A leucine in a loop, with an arginine next to it in the chain, marks the binding site on this target, a BioF2-like acetyltransferase domain-containing protein from Lachnospiraceae. The binder is a nanobody. All structures and outcomes here are model predictions, and none comes from an experiment.

Target sequence: MIDVCYQKKFFQKFSLKVNQIWYPGAVSVSELLRQRRRADILFVHGVPFEQTKGRFCGWQEYHTCMNDITRPEEEMLAAVNKAVRYQFRRSEKDQLEVQFYTKTDIAQSPELMDTFAKLYERMYQSKGSDTKLNVSAVQKYLEADAILFSAVWHEGEMLVFHSYICDATDARLLHSASCFREESADQSMIGRANKRLHWEDILYFKKKGLLRYDWGGISDFDNPNGIDEFKLKFGGDKITYYNVFAGNTLSGKLAVTAMKLLKRVN

Starting nanobody: QVQLQESGGGLVQAGGSLRLSCAASGSISSSNAMGWYRQAPGKQREFVAISVGEVLNYAGSVKGRFTISRDNAKNTVYLQMNSLEPEDTAVYYCNVYQGLKYYWGQGTQVTVSA

A model of the two together, with the target as the first chain:
Amino acid sequence: MIDVCYQKKFFQKFSLKVNQIWYPGAVSVSELLRQRRRADILFVHGVPFEQTKGRFCGWQEYHTCMNDITRPEEEMLAAVNKAVRYQFRRSEKDQLEVQFYTKTDIAQSPELMDTFAKLYERMYQSKGSDTKLNVSAVQKYLEADAILFSAVWHEGEMLVFHSYICDATDARLLHSASCFREESADQSMIGRANKRLHWEDILYFKKKGLLRYDWGGISDFDNPNGIDEFKLKFGGDKITYYNVFAGNTLSGKLAVTAMKLLKRVN
Amino acid sequence: QVQLQESGGGLVQAGGSLRLSCAASGSISSSNAMGWYRQAPGKQREFVAISVGEVLNYAGSVKGRFTISRDNAKNTVYLQMNSLEPEDTAVYYCNVYQGLKYYWGQGTQVTVSA
């Protein structure tokens, strides 16, 4: 189970303390509320439908792709799309350097966080978005030892990074960013680097004894977009679970009620 | 449907040892993960140890004191707990992972007295 707290702005105006809880397993939402939590609202991710019921609770159905990474590596590789497997082999010629960064590694090289944040911002700027890496939230996951970063370097430049929130059994893709270059050959290499890094991330977590790799969402199982199709090429399964938004304080209860009235949650 | 039964809990003095057992019913292969979690009163359930294939992994707080092992012929996982501390007092839960699903036992109480 992943369990962190940070301040989050609601309705572009109100700052509330949110307790983010991922993969609580057998621990019920009701039990989590009874544990003297100091947050205004609980966001409980990855629960069965039976856990969605409660006073001052809202919920969302969540669609994702999950890989069972306990399977033998050969079986996992055979389940990957054939064209993607070819990209893995082709990437061996690209002089790519794959690196993994734990809490300790980031603490020893504080400039890494700035590098991740800049790459993330530049990618979204190229898409016409002001989206920024939420560094304050990332720091809470680092403090909890619940986040891993991975990157591909080429000739001293970071081409791609991924971040995963994780515990001892589950890893969930949180951030993905690639650099932009105008040259077609460079774009092809960066695309191979991103595919290679996802595979190297899966093998990294498998070697650490994790059980599940969560791709961090599929927008539509029936009409997948290009991102959904990309995630589904790695041999994972379509999984539905539920996210619960549970009011704990008066302010948190009002926020959940407002989310339900605005039909942002059920 | 996998069913799990834990045993071997009890009261022990600090510095003592206990061995927990968990027998799984149903069809379990050696590649299925088996593990232990624990929950102290008023605290969250926390990871203790897991066995998956040839990989063994431990929480930092128990590493070097606890040893997970399994008997695949009996579909049974064990937790050897040495150098027990009062902070190890909890209900210990067995789990099995199969087919992207987790199956949980009812738990066994371990109490470590000062």

Numbering runs sequentially along each chain, without an antibody numbering scheme. The target's Leu211 meets the binder's Ala33 in CDR1, Ile50 and Val52 in CDR2, and Tyr97 and Tyr102 in CDR3. Each round makes substitutions in the reference, the best binder so far, which changes only when a variant beats it.

## Round 1: CDR1 and CDR2

Tighter or looser binding after serine 31 to lysine and asparagine 57 to aspartate?

Prediction: Much looser. The variant cannot be placed reliably. Ser31 only grazes the target's Thr70, while Asn57 hydrogen-bonds to the target's Lys208 backbone. Aspartate lacks asparagine's side-chain hydrogen-bond donor, which may matter, though the long lysine could also be responsible.

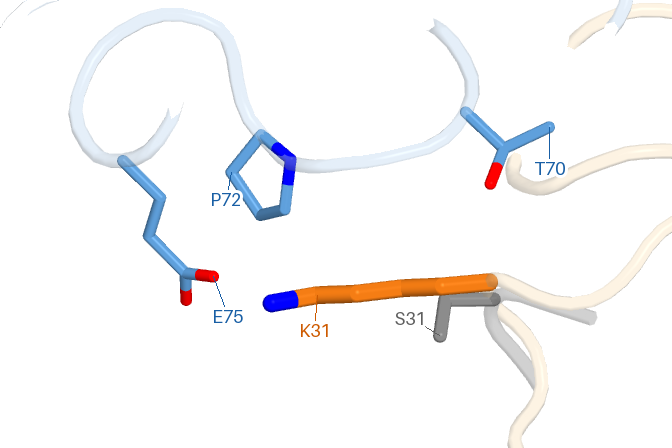
Serine 31 to lysine near the target's Thr70, Pro72 and Glu75, with the old side chain gray, the new one orange and target residues blue. Only one of the repeated predictions is pictured each time, with dashes for its possible hydrogen bonds; the text goes by what most predictions agree on, which may be fewer bonds.

## Round 2: All three loops

Do alanine 33 to phenylalanine, isoleucine 50 to asparagine and leucine 100 to tryptophan help or hurt?

Prediction: They hurt badly, leaving no dependable pose. In the reference, Ala33 and Ile50 touch the target's Leu211, and Leu100 in CDR3 nestles against the target's Asp68, Arg212, Asp237 and Ile239. Two large rings may crowd these spots, while asparagine offers the target leucine a polar partner.

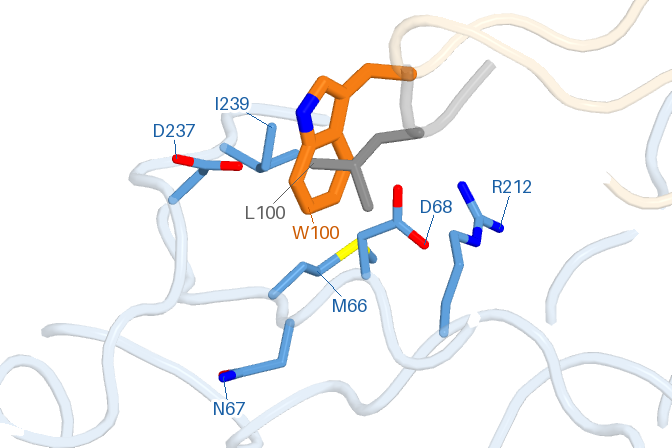
Leucine 100 to tryptophan, overlaid on the earlier pose near the target's Asp68, Arg212, Asp237 and Ile239.

## Round 3: CDR2 and CDR3

What do isoleucine 50 to tryptophan, valine 52 to threonine and tyrosine 102 to arginine do to affinity?

Prediction: They lower it. Trp50 keeps contact with the target's Leu211 and adds Thr169, but Thr52 only brushes Gly209 and Leu211, where valine sat snugly. Tyr102 lay against the target's Leu211 and Arg212 and hydrogen-bonded to Asp170. Arg102 bonds to Thr169 and forms a salt bridge with Asp170, yet brings positive charge close to Arg212. Repulsion and lost packing may outweigh the new bonds.

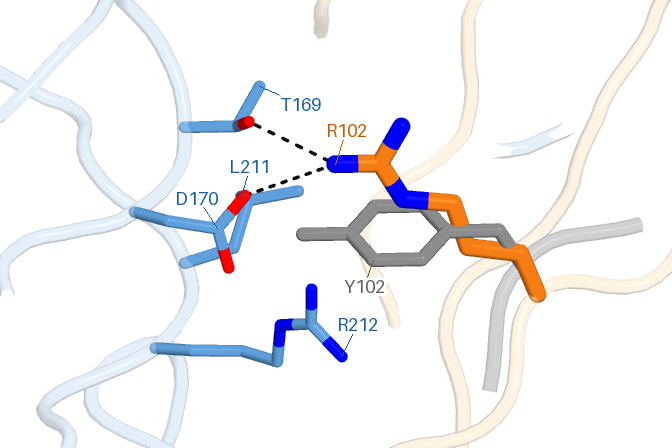
Tyrosine 102 to arginine beside the target's Thr169, Asp170, Leu211 and Arg212.

## Round 4: CDR1 and CDR3

Would a variant with alanine 33 to leucine and leucine 100 to valine bind more weakly or more strongly?

Prediction: Far more weakly, most likely. No trustworthy pose emerges. Both positions stay hydrophobic, so shape is the likelier problem: leucine may be too bulky beside the target's Leu211, or valine too short to reach its Ile239.

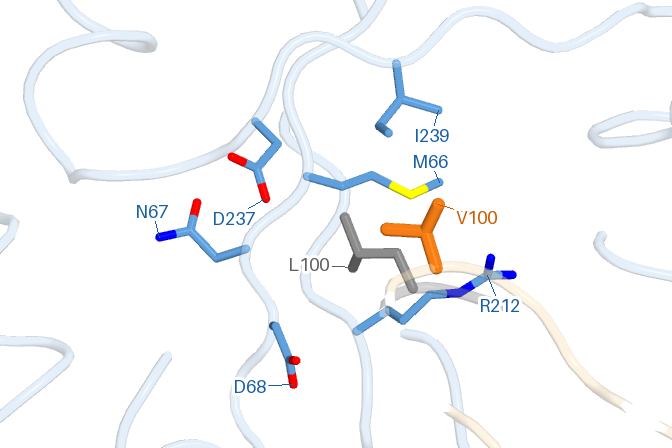
Leucine 100 to valine, overlaid on the earlier pose near the target's Asp68, Arg212 and Ile239.

## Round 5: CDR1 and CDR2

Were the binder to carry asparagine 32 to arginine and valine 55 to alanine, how would it fare?

Prediction: Likely better than the reference. Asn32 had no stable partner, whereas Arg32 hydrogen-bonds to the target's Thr70 backbone and lies along Arg71 and Pro72, despite the like charge of nearby Lys206. Ala55 trades valine's contact with the target's Gly209 for glancing ones there and at Lys206 and Lys207. Arginine's reach may explain the gain, but neither substitution is tested alone. Both enter the new reference, where Asn57 bonds to the target's Ala168 backbone and Ala33 rests against Thr70.

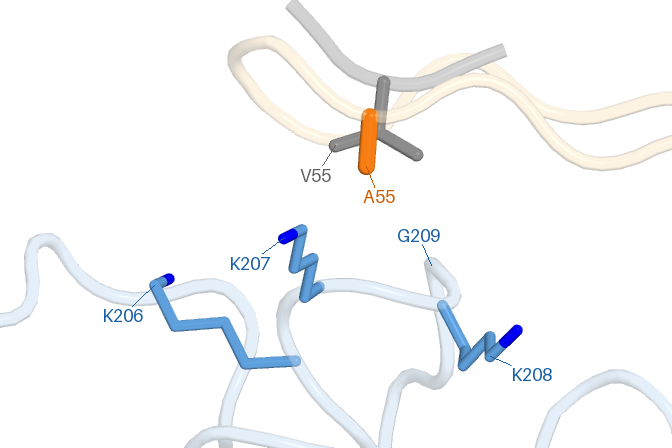
Valine 55 to alanine beside the target's Lys206, Lys207, Lys208 and Gly209.

## Round 6: All three loops

Do alanine 33 to valine, isoleucine 50 to phenylalanine and leucine 100 to isoleucine compromise binding?

Prediction: Yes, severely. The binder's placement becomes uncertain. Valine and phenylalanine add bulk facing the target's Thr70 and Leu211, and isoleucine branches closer to the backbone than Leu100 does. Even conservative hydrophobic swaps may disturb a close fit.

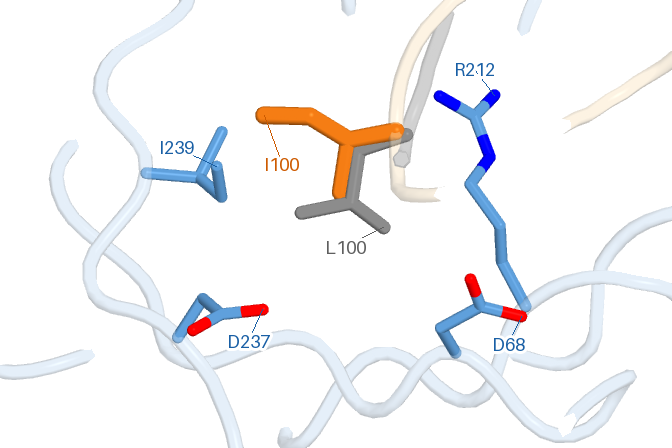
Leucine 100 to isoleucine, overlaid on the earlier pose near the target's Asp68, Arg212, Asp237 and Ile239.

## Round 7: CDR2

Tighter or looser after alanine 55 to serine and asparagine 57 to glutamate?

Prediction: Much looser, with no reliable pose. Ala55 makes only light contact, so suspicion falls on position 57. Glutamate is longer than asparagine and charged, and may be unable to keep the bond to the target's Ala168 backbone.

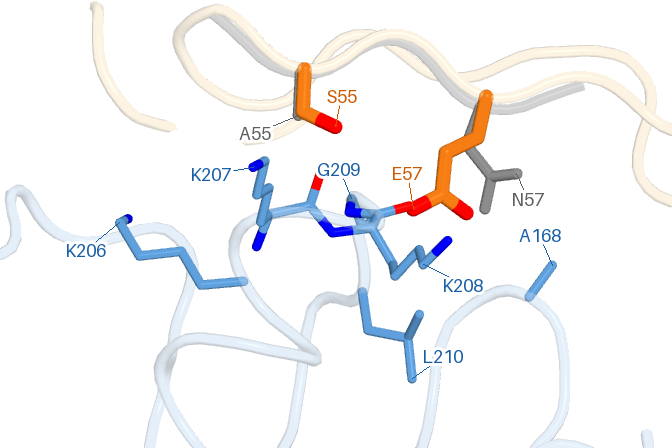
Alanine 55 to serine and asparagine 57 to glutamate, overlaid on the earlier pose near the target's Ala168, Lys208 and Gly209.

## Round 8: CDR1 and CDR2

Do arginine 32 to proline and asparagine 57 to aspartate help or hurt?

Prediction: They hurt greatly. The complex cannot be modelled with confidence. Proline lacks arginine's reach toward the target's Thr70, Arg71 and Pro72, and it constrains the loop. Aspartate 57 appears in a second large loss, again with a companion that could share the blame.

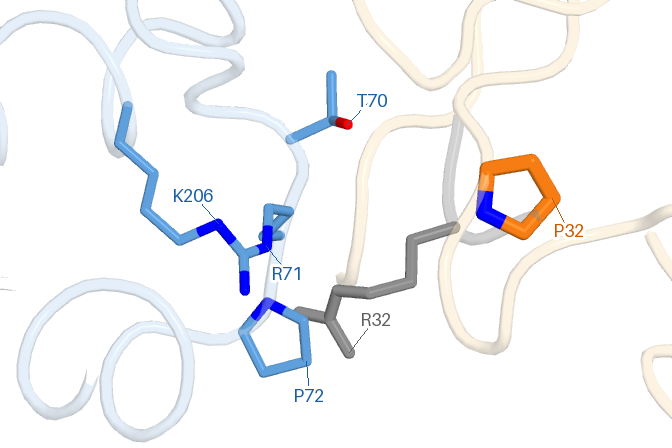
Arginine 32 to proline near the target's Thr70, Arg71, Pro72 and Lys206.

## Round 9: CDR3

What do leucine 100 to glutamine and tyrosine 102 to histidine do to affinity?

Prediction: They reduce it. Gln100 hydrogen-bonds to the target's Asp237 and Met66 backbone but gives up leucine's packing against four residues. His102 only skims the target's Leu211, which tyrosine pressed against. Polar bonds seem a poor trade for close packing here.

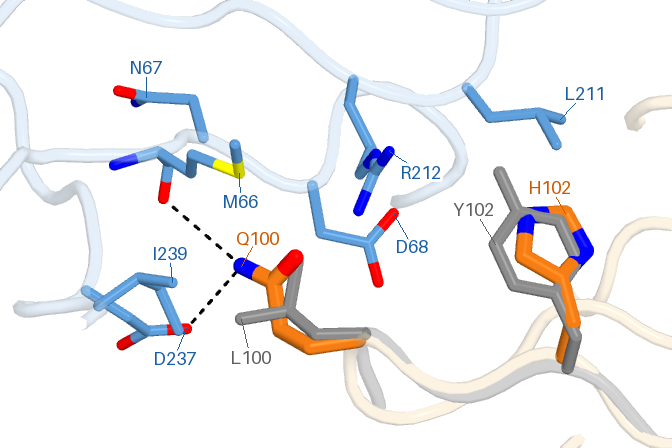
Leucine 100 to glutamine and tyrosine 102 to histidine near the target's Met66, Leu211, Arg212 and Asp237.

## Round 10: CDR1 and CDR3

Would alanine 33 to threonine with leucine 100 to tyrosine make binding weaker or stronger?

Prediction: Much weaker, most likely. The binder finds no convincing position. Threonine adds a branch beside the target's Thr70, and tyrosine's ring may not fit leucine's niche between the target's Asp68 and Ile239.

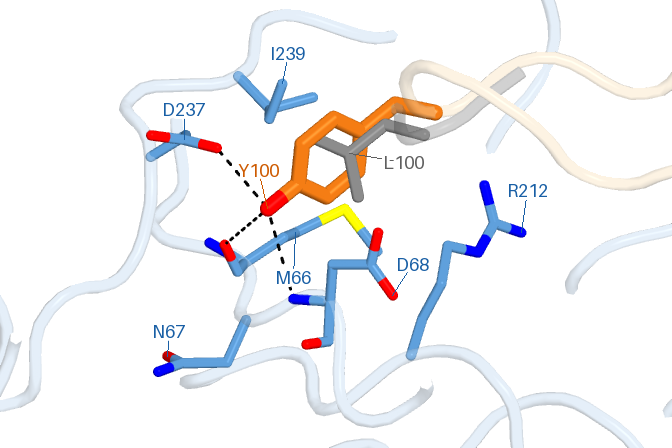
Leucine 100 to tyrosine near the target's Asp68, Arg212, Asp237 and Ile239.

## Round 11: All three loops

How would the binder fare with alanine 33 to lysine, asparagine 57 to methionine and tyrosine 102 to asparagine?

Prediction: Likely far worse than the reference. Its pose is unresolved. Lysine puts a long, charged chain by the target's Thr70, methionine lacks the amide for bonding to Ala168, and asparagine has no ring to cover Leu211. Any of these could contribute.

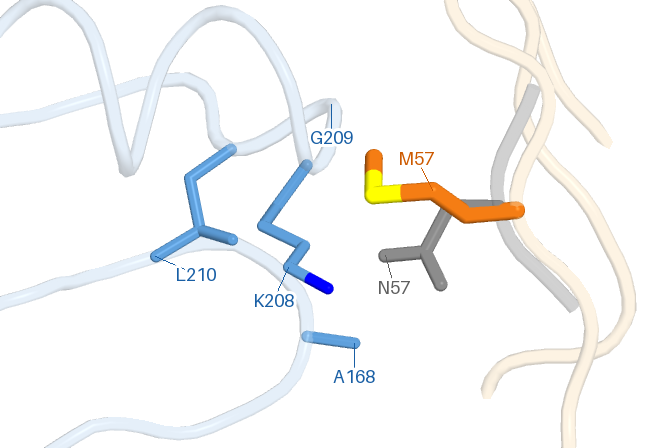
Asparagine 57 to methionine, overlaid on the earlier pose near the target's Ala168, Lys208 and Gly209.

## Round 12: CDR2 and CDR3

Do alanine 55 to valine and tyrosine 97 to glutamate compromise binding?

Prediction: Yes, heavily. Tyr97 spans the target's Asp68, Thr70, Leu211 and Arg212, whereas Glu97 makes only a salt bridge with Arg212. The binder shifts, Val55 finds no lasting partner, and Arg32 loses the target's Thr70 and Pro72. Since the starting design accommodates Val55, the missing ring is the likelier cause.

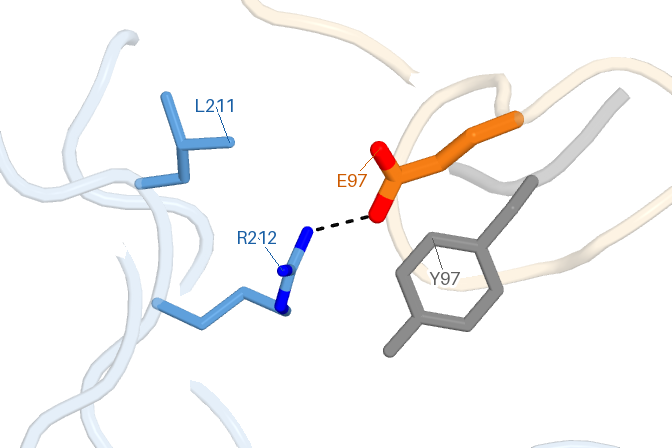
Tyrosine 97 to glutamate beside the target's Leu211 and Arg212, with the old binder overlaid on the new pose.

## Round 13: CDR3

Tighter or looser after glycine 99 to arginine and leucine 100 to proline?

Prediction: Far looser. No credible pose results. Gly99 lies just within reach of the target's Asp68, which might attract an arginine. However, replacing flexible glycine and adding rigid proline probably reshapes the loop, besides removing leucine's contacts.

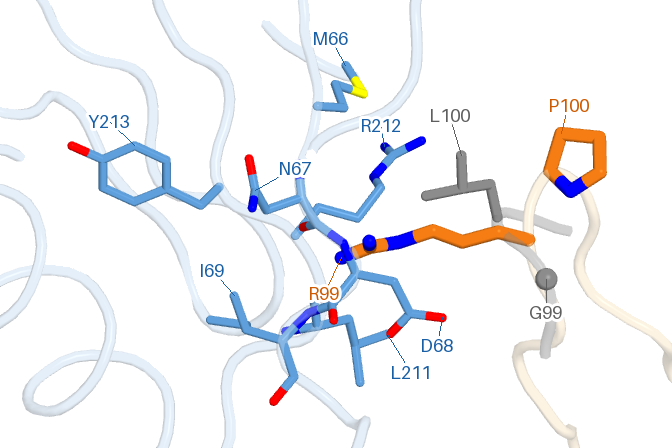
Glycine 99 to arginine and leucine 100 to proline, overlaid on the earlier pose near the target's Met66, Asp68 and Arg212.

## Round 14: CDR1 and CDR2

Do arginine 32 to isoleucine and asparagine 57 to methionine help or hurt?

Prediction: They hurt sharply, and the placement is again unreliable. The reference side chains hydrogen-bond to the target backbone at Thr70 and Ala168, respectively. Their nonpolar replacements are poorly equipped for that job, which may explain the loss.

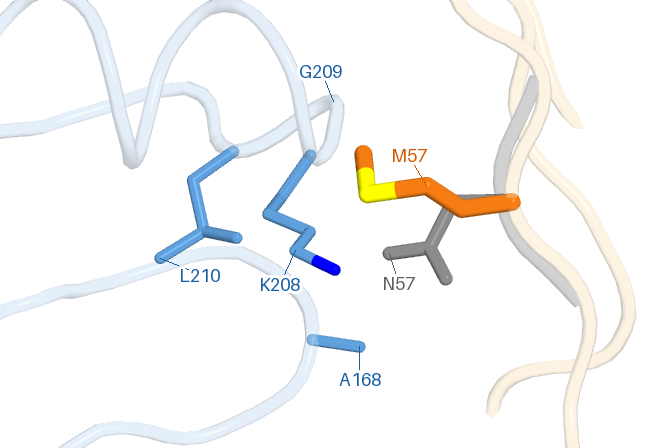
Asparagine 57 to methionine, overlaid on the earlier pose beside the target's Ala168, Lys208, Gly209 and Leu210.

## Round 15: CDR3

What do tyrosine 97 to phenylalanine and leucine 100 to alanine do to affinity?

Prediction: They lower it steeply, leaving the pose in doubt. Phenylalanine keeps the ring facing the target's Leu211 but drops the hydroxyl. Alanine removes most of the side chain lying against the target's Arg212 and Ile239. That looks like the greater loss, though the two cannot be separated.

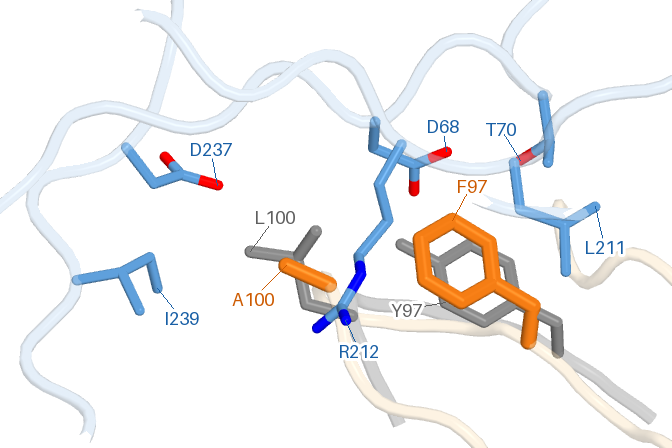
Tyrosine 97 to phenylalanine and leucine 100 to alanine near the target's Asp68, Leu211, Arg212 and Ile239.

## Round 16: CDR2

Would isoleucine 50 to arginine with valine 52 to threonine make binding weaker or stronger?

Prediction: Much stronger, most likely. Arg50 swaps isoleucine's firm contact with the target's Leu211 for faint ones with Ala168, Thr169 and Leu211. Thr52 keeps the target's Gly209 but loses Thr70 and Leu211. These thinner contacts do not explain the gain. CDR1 may contribute: Ser29 now meets the target's Pro72, Ser31 bonds to the Thr70 backbone, and Arg32 switches to a salt bridge with Asp68. Both substitutions join the reference.

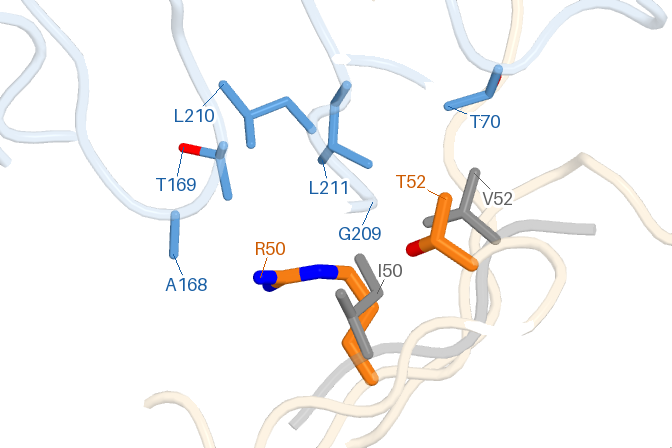
Isoleucine 50 to arginine and valine 52 to threonine near the target's Ala168, Thr169, Gly209 and Leu211.

## Round 17: CDR2 and CDR3

How would the binder fare with arginine 50 to isoleucine, glycine 53 to aspartate and tyrosine 102 to phenylalanine?

Prediction: Likely better than the reference. Ile50 restores close contact with the target's Leu211, and Phe102 covers both Leu211 and Arg212, where the reference's tyrosine met only Leu211. Asp53, like the glycine, has no steady partner. Fuller packing may outweigh the loss of Arg32's salt bridge, although no substitution is isolated. All three are kept.

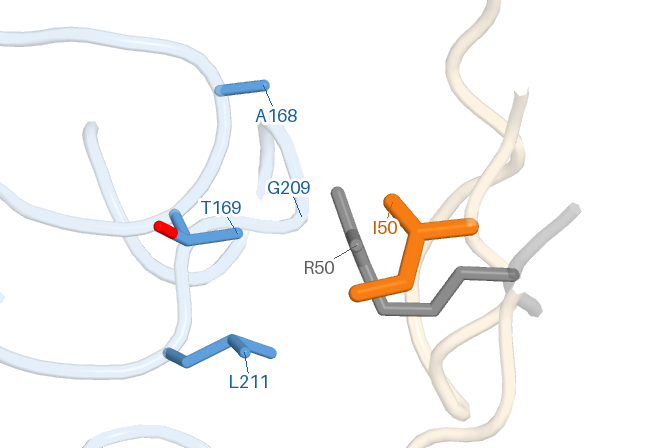
Arginine 50 to isoleucine beside the target's Ala168, Thr169, Gly209 and Leu211.

## The resulting design

The round 17 variant is the best overall, with a confidently modelled interface and predicted binding far better than the start. It differs from the starting nanobody by Arg32, Thr52, Asp53, Ala55 and Phe102.

Final nanobody: QVQLQESGGGLVQAGGSLRLSCAASGSISSSRAMGWYRQAPGKQREFVAISTDEALNYAGSVKGRFTISRDNAKNTVYLQMNSLEPEDTAVYYCNVYQGLKFYWGQGTQVTVSA

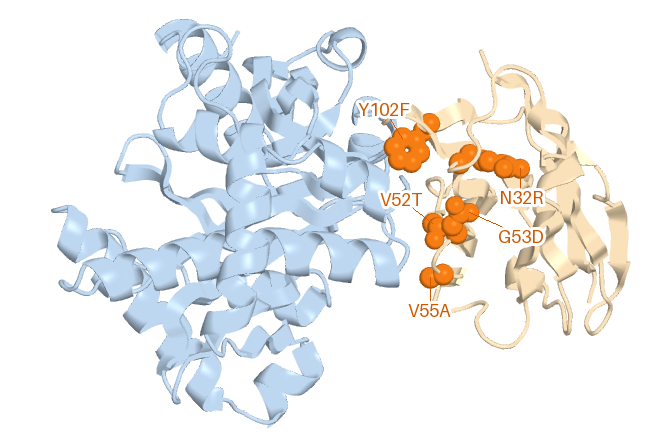
The final complex, with the target pale blue, the binder pale orange and side chains that differ from the start as orange spheres.

## What this target wants

The predictions favor nonpolar cover for the target's Leu211 and Arg212. The binder's Ile50 meets the leucine, and the rings of Tyr97 and Phe102 meet both, with Tyr97 also hydrogen-bonding to the target's Asp68. Leu100 fills the neighbouring niche formed by the target's Met66, Asp68, Arg212, Asp237 and Ile239. Position 50 has some latitude, since arginine also features in an improved design.

Around this core, they favor a small Ala33, a compact Thr52 against the target's Gly209, and an amide at binder position 57 to bond with the target backbone. The binder's Glu54 adds a salt bridge with the target's Lys206. Framework residues extend the interface: Gln39 and Gln44 hydrogen-bond to the target's Glu31 and Arg37, Phe47 touches Ala168, and Arg45 and Trp104 touch Ala26.

The predictions argue against enlarging Ala33, replacing Asn57 or Leu100, and trading the rings at 97 and 102 for charged or small polar side chains, even when a salt bridge results. Every round combines substitutions, so these preferences are inferred from patterns across variants.